Interviewer: The target is the DUF4298 domain-containing protein from Globicatella.

Its sequence: MNKAKEVERLKELEKEFSEINATLAELDKVLHKVKKQMPKIKNFDKYYSSEEWFKHREMLDEGYFDELETTAILGEDYPYDTVFAIRNQAIEMLEIATELLK

The starting minibinder: SELKREQRHLLAVQKRDHAELADMGKQFEDLIEEYQNASSGGKADAIAKLTALLKISKKDIGDGGDEERVALDQVRAARKRHIAEERRARGGNN

Structure prediction before any mutation:
């Protein structure tokens, strides 16, 4: 038995264990935030794919929202990119989860 | 009108994609429940099914996104033409 070799092995494992726990703590915080915001995420997705979005887009073109500092939700690319970021990240989370559970 | 027709087409594509995503979500829920309720031997089978569904789902989301992009671009082009036609009609009275 090489005690010095076992001590170095345990130090490496302890460091990796500490890094895993730190990553899991960060993940837990972000997962909690996503769960809390789920109604907002669902509401946005529904709004973007609705007649209401088109109505607001027409109103934007007619100047009804000129007083607002930002109307990015009515942009040509931003809402589309956001919808697909949500969908792609959902798949990525499932891929990671599946790997963790193998 | 052309603009309204293209808007309705985009909405129809989006509605179809939402229905497909809802169906995928139900399939994922059922497989996750299968995993949670399975014996140790059954968990590997549930994971294999999840892996297969993920491959299909990733492709379907990509294909749906490409279709939605095309429909969105058609609405964008129709809107640009509509605005130009309105400006010519108003400018013709000046």
């Amino acid at each position: 038995m090489n005690k010095a070799k076992e001590v170095e092995r345990l130090k490496e494992l302890e460091k990796e264990f500490s890094e895993i726990n730190a990553t899991l703590a960060e993940l837990d915080k972000v997962l909690h935030k996503v769960k809390k915001q789920m109604p907002k995420i669902k509401n946005f997705d529904k709004y973007y794919s609705s007649e209401e979005w088109f109505k607001h887009r027409e109103m934007l073109d007619e100047g009804y929202f000129d007083e607002l500092e930002t109307t990015a939700i009515l942009g040509e690319d931003y809402p589309y990119d956001t919808v697909f970021a949500i969908r792609n990240q959902a798949i990525e989370m499932l891929e990671i989860a599946t790997e963790l559970l193998k | 009108s052309e603009l309204k027709r293209e808007q309705r087409h985009l909405l129809a594509v989006q509605k179809r994609d939402h229905a497909e995503l809802a169906d995928m979500g139900k399939q994922f829920e059922d497989l996750i429940e299968e995993y949670q309720n399975a014996s140790s031997g059954g968990k590997a089978d549930a994971i294999a099914k999840l892996t297969a569904l993920l491959k299909i789902s990733k492709k379907d989301i990509g294909d749906g996104g490409d279709e939605e992009r095309v429909a969105l671009d058609q609405v964008r082009a129709a809107r640009k033409r509509h605005i130009a036609e309105e400006r010519r009609a108003r400018g013709g009275n000046n």

Designer: Every structure and binding outcome here is computed rather than measured.

Interviewer: The first trial is R69Y, in the binder's second helix. What happens?

Designer: Computed binding goes down. Arg69 forms a salt bridge with target Asp77 and rests against target Tyr80. Tyrosine has no positive charge, which may explain the drop, though the variant's placement is uncertain.

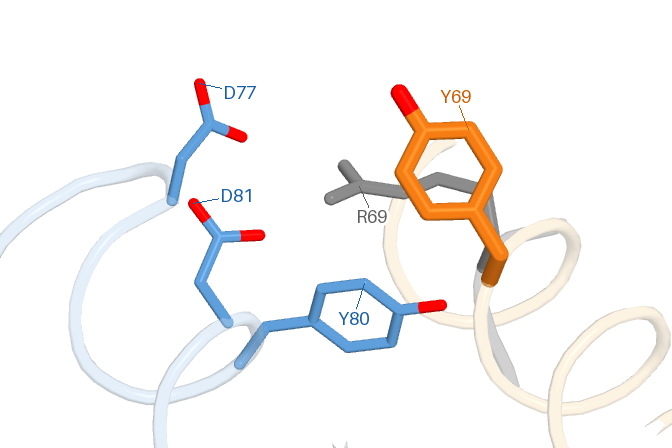
R69Y near target Asp77 and Tyr80, with the old side chain gray, the new one orange and target residues blue. The close-ups each come from a single predicted structure, whose polar contacts are dashed; some don't hold up in repeat predictions, and the text doesn't count them.

Interviewer: What about K58V with I61R, on the same helix?

Designer: The pair is predicted to bind far more weakly. Both original residues touch target Ile91, and Lys58 pairs with target Glu95. No reliable complex emerges; losing that salt bridge or pushing a charge against Ile91 could each be responsible.

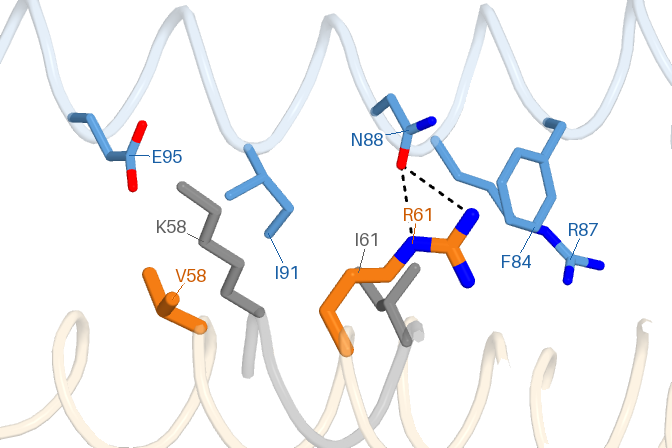
K58V and I61R beside target Arg87, Ile91 and Glu95.

Interviewer: And Q14V, in the first helix?

Designer: The predicted effect is strongly negative. Gln14 lies against target Ser49, and valine's contacts are uncertain. Valine is shorter, nonpolar and less suited to helices, but the original contact hardly explains so large a drop.

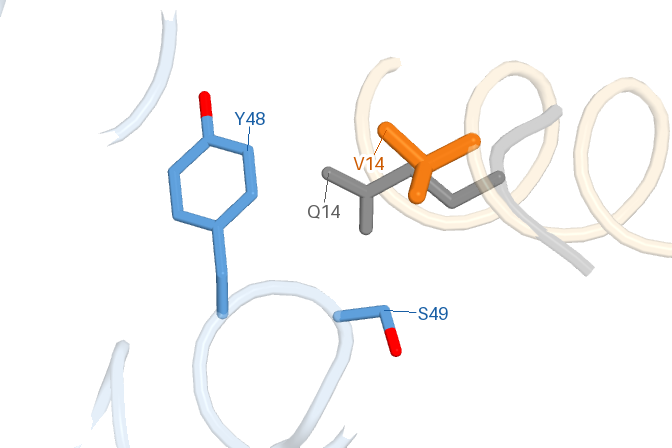
Q14V beside target Tyr48 and Ser49.

Interviewer: How does R69W fare?

Designer: It is expected to reduce affinity. The binding arrangement is unclear, but tryptophan, like tyrosine, cannot form arginine's salt bridge to target Asp77. An aromatic ring near target Tyr80 apparently doesn't compensate.

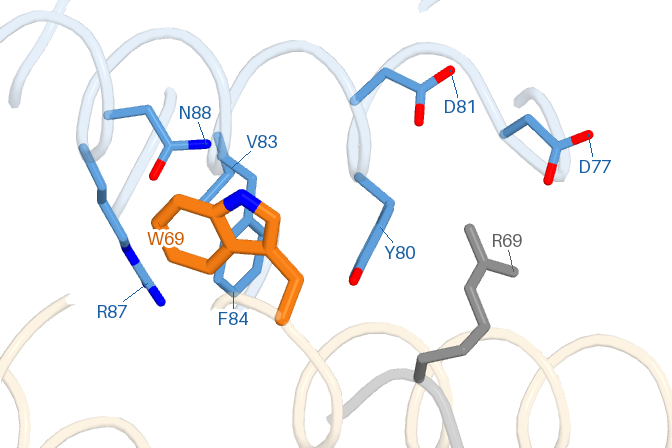
R69W overlaid on the earlier design's pose, near target Asp77, Tyr80 and Phe84.

Interviewer: What does R79Y do, further along the second helix?

Designer: Computed binding goes down sharply. Arg79 pairs with target Asp61 while lying against target Arg57, another positive residue. The tyrosine variant cannot be placed reliably, so the contacts leave the size of this loss unexplained.

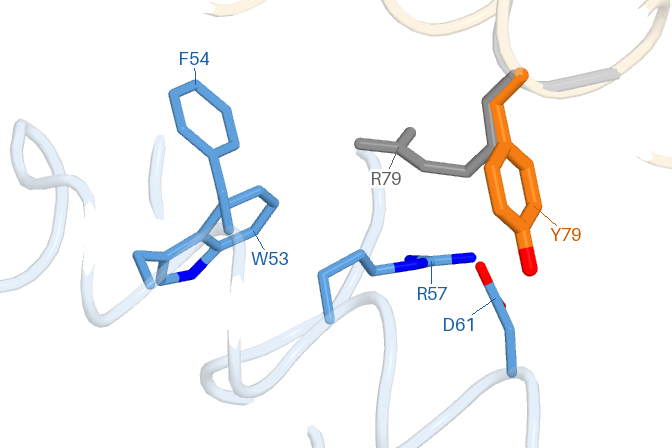
R79Y overlaid on the earlier design's pose, near target Arg57 and Asp61.

Interviewer: And L54H, earlier in that helix?

Designer: It is predicted to bind worse. Binder Leu54 nestles against target Leu94 and Glu95. Histidine's contacts are uncertain, but its polar ring probably suits the target's leucine less than a hydrocarbon side chain does.

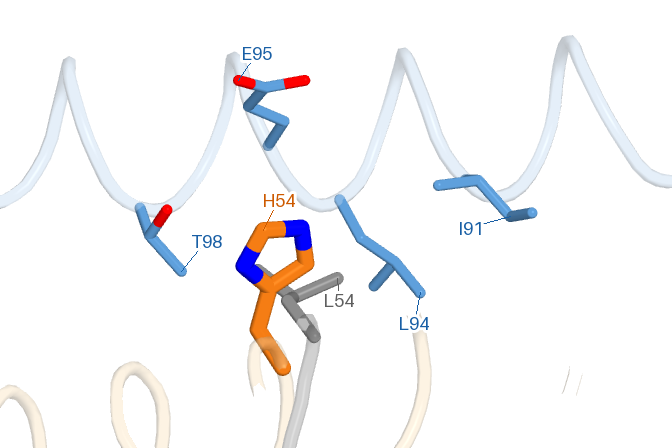
L54H among target Ile91, Leu94, Glu95 and Thr98.

Interviewer: What comes of Q7M, in the first helix?

Designer: The predicted effect is negative. Gln7 leans on target Phe54. Methionine often suits aromatic neighbors, yet this variant has no dependable placement. Perhaps glutamine's polar tip matters, with target Glu58 nearby.

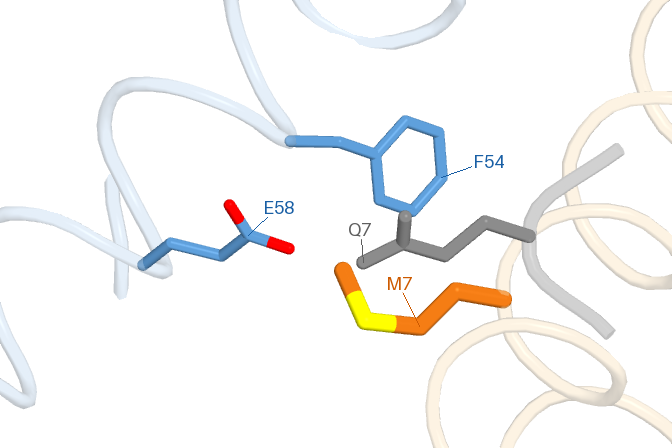
Q7M beside target Phe54 and Glu58.

Interviewer: How about L50A, in the second helix?

Designer: Computed binding is about the same. Leucine only grazes target Thr98, as does alanine, so there is presumably little to lose. The edit isn't kept.

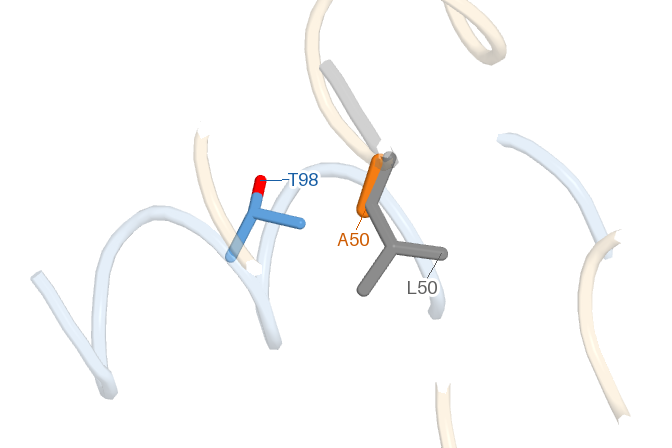
L50A beside target Thr98.

Interviewer: What if R69Q and R76M come together on that helix?

Designer: They are expected to reduce affinity greatly. Both arginines form salt bridges with target Asp77, and binder Arg76 also holds target Glu76 through a salt bridge and a hydrogen bond to its backbone. The new geometry is uncertain. Removing both charges from this acidic loop plausibly hurts, but neither edit can be singled out.

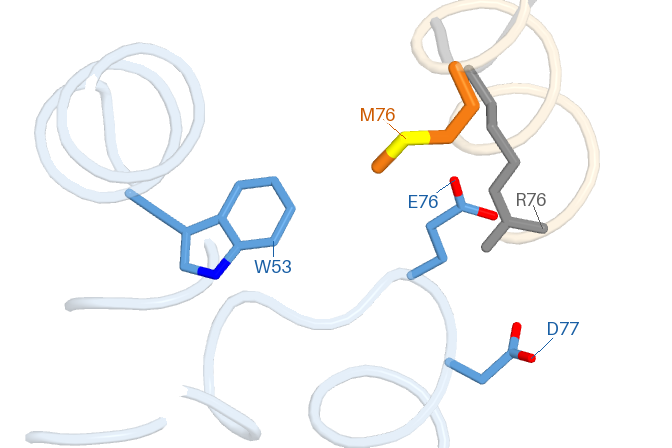
R76M near target Trp53, Glu76 and Asp77.

Interviewer: And I47T with R69E, also in the second helix?

Designer: That variant is predicted to bind more weakly. Ile47 touches target Leu101 and Lys102, and threonine offers less nonpolar surface. Glutamate at 69 could repel target Asp77, arginine's partner. Without a trustworthy complex, either explanation remains possible. The start is still the best design so far.

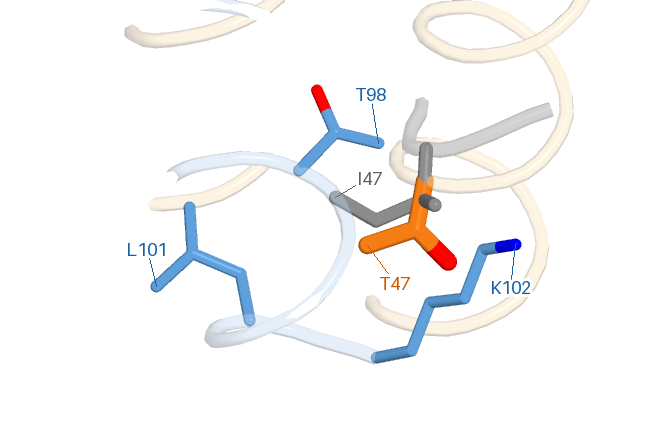
I47T near target Thr98, Leu101 and Lys102.

Interviewer: What happens with G65K, in the middle of that helix?

Designer: Computed binding goes up. Gly65 offers only a backbone hydrogen bond to target Tyr80. Lysine keeps it and lies against target Tyr80 and Phe84, while binder Ile61 gains contact with target Arg87. Lysine's long hydrocarbon stem probably helps by covering aromatic surface that glycine cannot reach. G65K is carried forward.

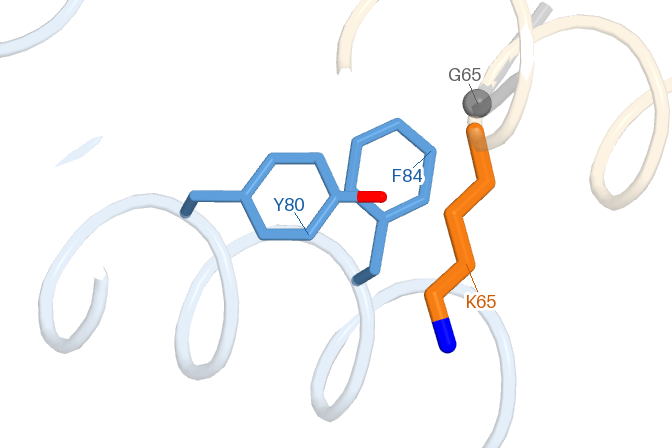
G65K beside target Tyr80 and Phe84.

Interviewer: And L10M, in the first helix?

Designer: It is predicted to bind more tightly. Leu10 touches target Phe54, whereas methionine reaches target Tyr48 as well, perhaps because it is longer and more flexible. Binder Gln7 also gains a hydrogen bond to target Glu58. L10M joins G65K in the best design so far.

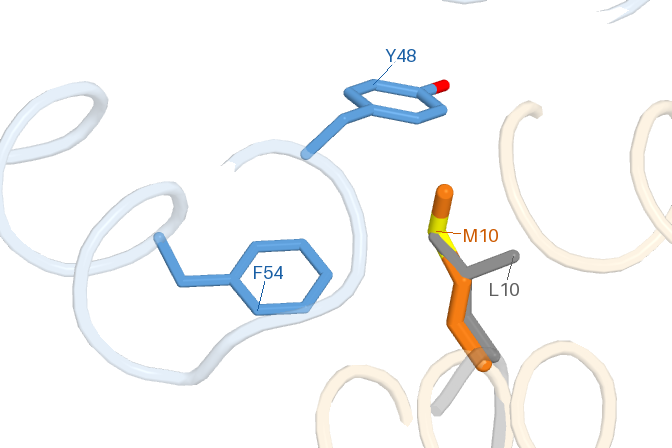
L10M beside target Tyr48 and Phe54.

Interviewer: How do K65Q and E68K fare together, in the second helix?

Designer: The predicted effect is strongly negative. Glutamine retains the contacts of Lys65. Glu68, however, touches target Phe84 and pairs with target Arg87; lysine loses both interactions and sets a positive charge beside that arginine. Binder Phe28 also loses contact with target Ile91. New links from binder Asp17 to target Arg87 and binder His18 to target Ser49 don't compensate. The charge reversal is the likelier cause, though it isn't isolated.

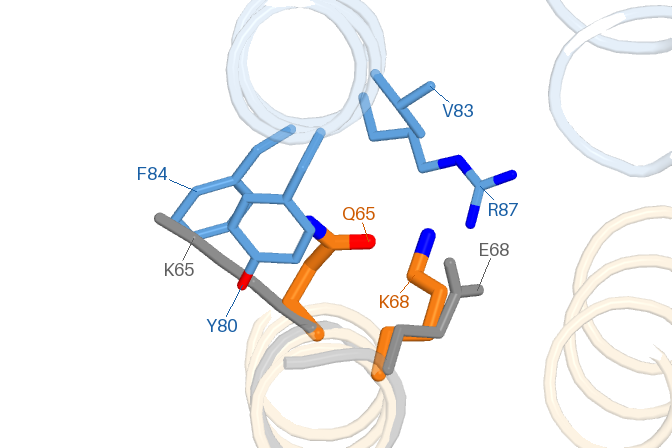
K65Q and E68K near target Tyr80, Phe84 and Arg87.

Interviewer: What about R79E?

Designer: Predicted binding is essentially unchanged. Arginine's salt bridge to target Asp61 gives way to glutamate's bridge to target Arg57. This patch offers both charges, so the trade appears even. Arg79 stays.

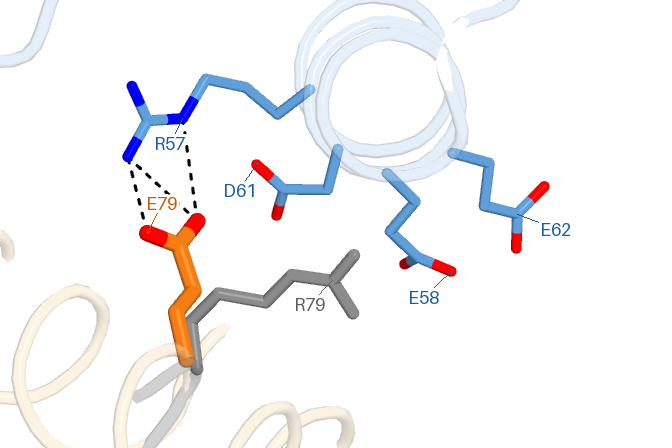
R79E near target Arg57, Glu58 and Asp61.

Interviewer: And L54I combined with R76T?

Designer: The combination is expected to enhance affinity. At binder position 54, isoleucine stays against target Leu94 and Glu95 but exchanges target Ile91 for Thr98. Threonine at 76 gives up arginine's contacts, including salt bridges to target Glu76 and Asp77, and hydrogen-bonds to Glu76. A better fit at 54 might outweigh those losses, but the credit can't be divided. Both edits are carried forward.

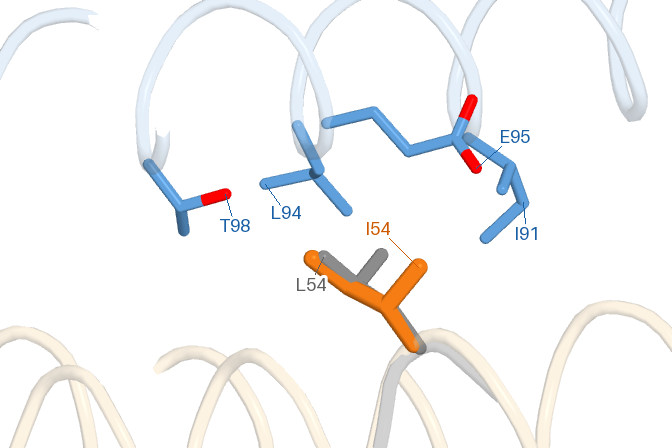
L54I among target Ile91, Leu94, Glu95 and Thr98.

Interviewer: What does H18K do, in the first helix?

Designer: Computed binding holds about level. His18 hydrogen-bonds to target Asp45 and Arg87. Lysine instead makes a salt bridge with Asp45 and a hydrogen bond to target Ser49, which binder Leu11 now touches too. One polar network seems to substitute for another, and His18 remains.

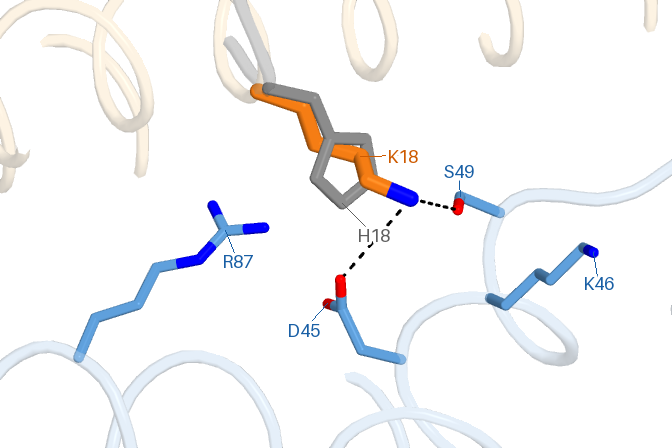
H18K near target Asp45, Ser49 and Arg87.

Interviewer: And R79Y, now on the best design so far?

Designer: It is predicted to bind worse. Here Arg79 forms salt bridges with target Asp61 and Glu76. Tyrosine rests against target Glu58 and Asp61, hydrogen-bonding to the latter. Binder Lys80 gains a bridge to target Glu76, but binder Lys4 loses its bridge to target Glu58. A neutral ring seems less suited to this charged patch than arginine or glutamate.

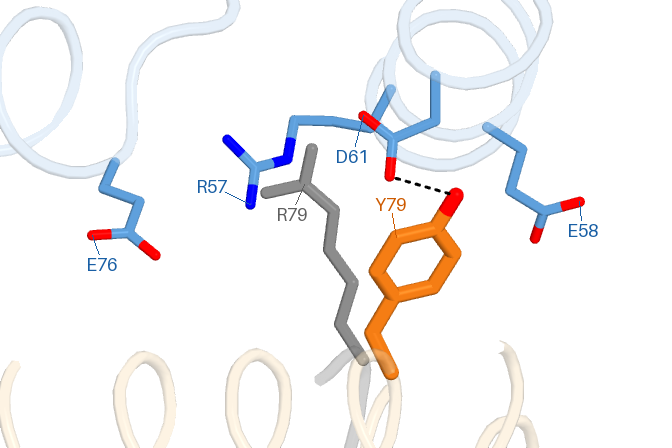
R79Y near target Arg57, Glu58, Asp61 and Glu76.

Interviewer: Which design is best overall?

Designer: The one carrying L10M, L54I, G65K and R76T, which is predicted to bind far better than the start.

Its sequence: SELKREQRHMLAVQKRDHAELADMGKQFEDLIEEYQNASSGGKADAIAKLTALIKISKKDIGDGKDEERVALDQVTAARKRHIAEERRARGGNN

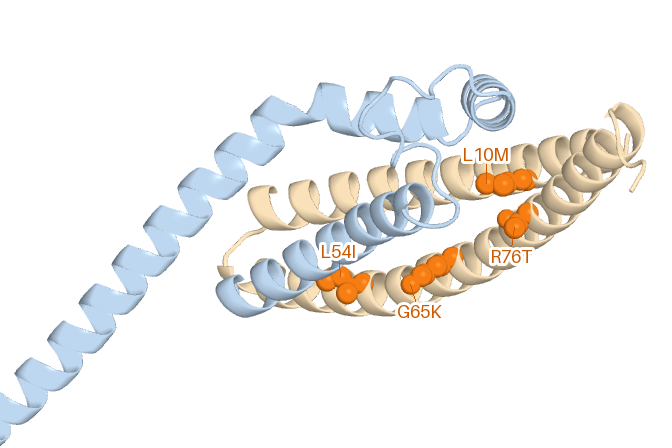
The whole final complex, with the target pale blue, the binder pale orange and side chains that differ from the start as orange spheres.

Interviewer: So what does this target want from a binder?

Designer: The predictions favor two helices covering its nonpolar surface: methionine at binder position 10 against target Tyr48 and Phe54, a long side chain such as lysine at 65 over target Tyr80 and Phe84, and an aliphatic residue at 54 against target Leu94.

They also favor matched charges, with binder Arg69 facing target Asp77 and, judging from paired edits, binder Glu68 facing target Arg87 and binder Lys58 facing target Glu95. On the binder, position 79 accepts arginine or glutamate, 18 accepts histidine or lysine, and 76 accepts threonine, at least alongside Ile54.

They disfavor aromatic replacements at 69 and 79, histidine at 54, the nonpolar replacements tried for Gln7 and Gln14, and probably a positive charge at 68.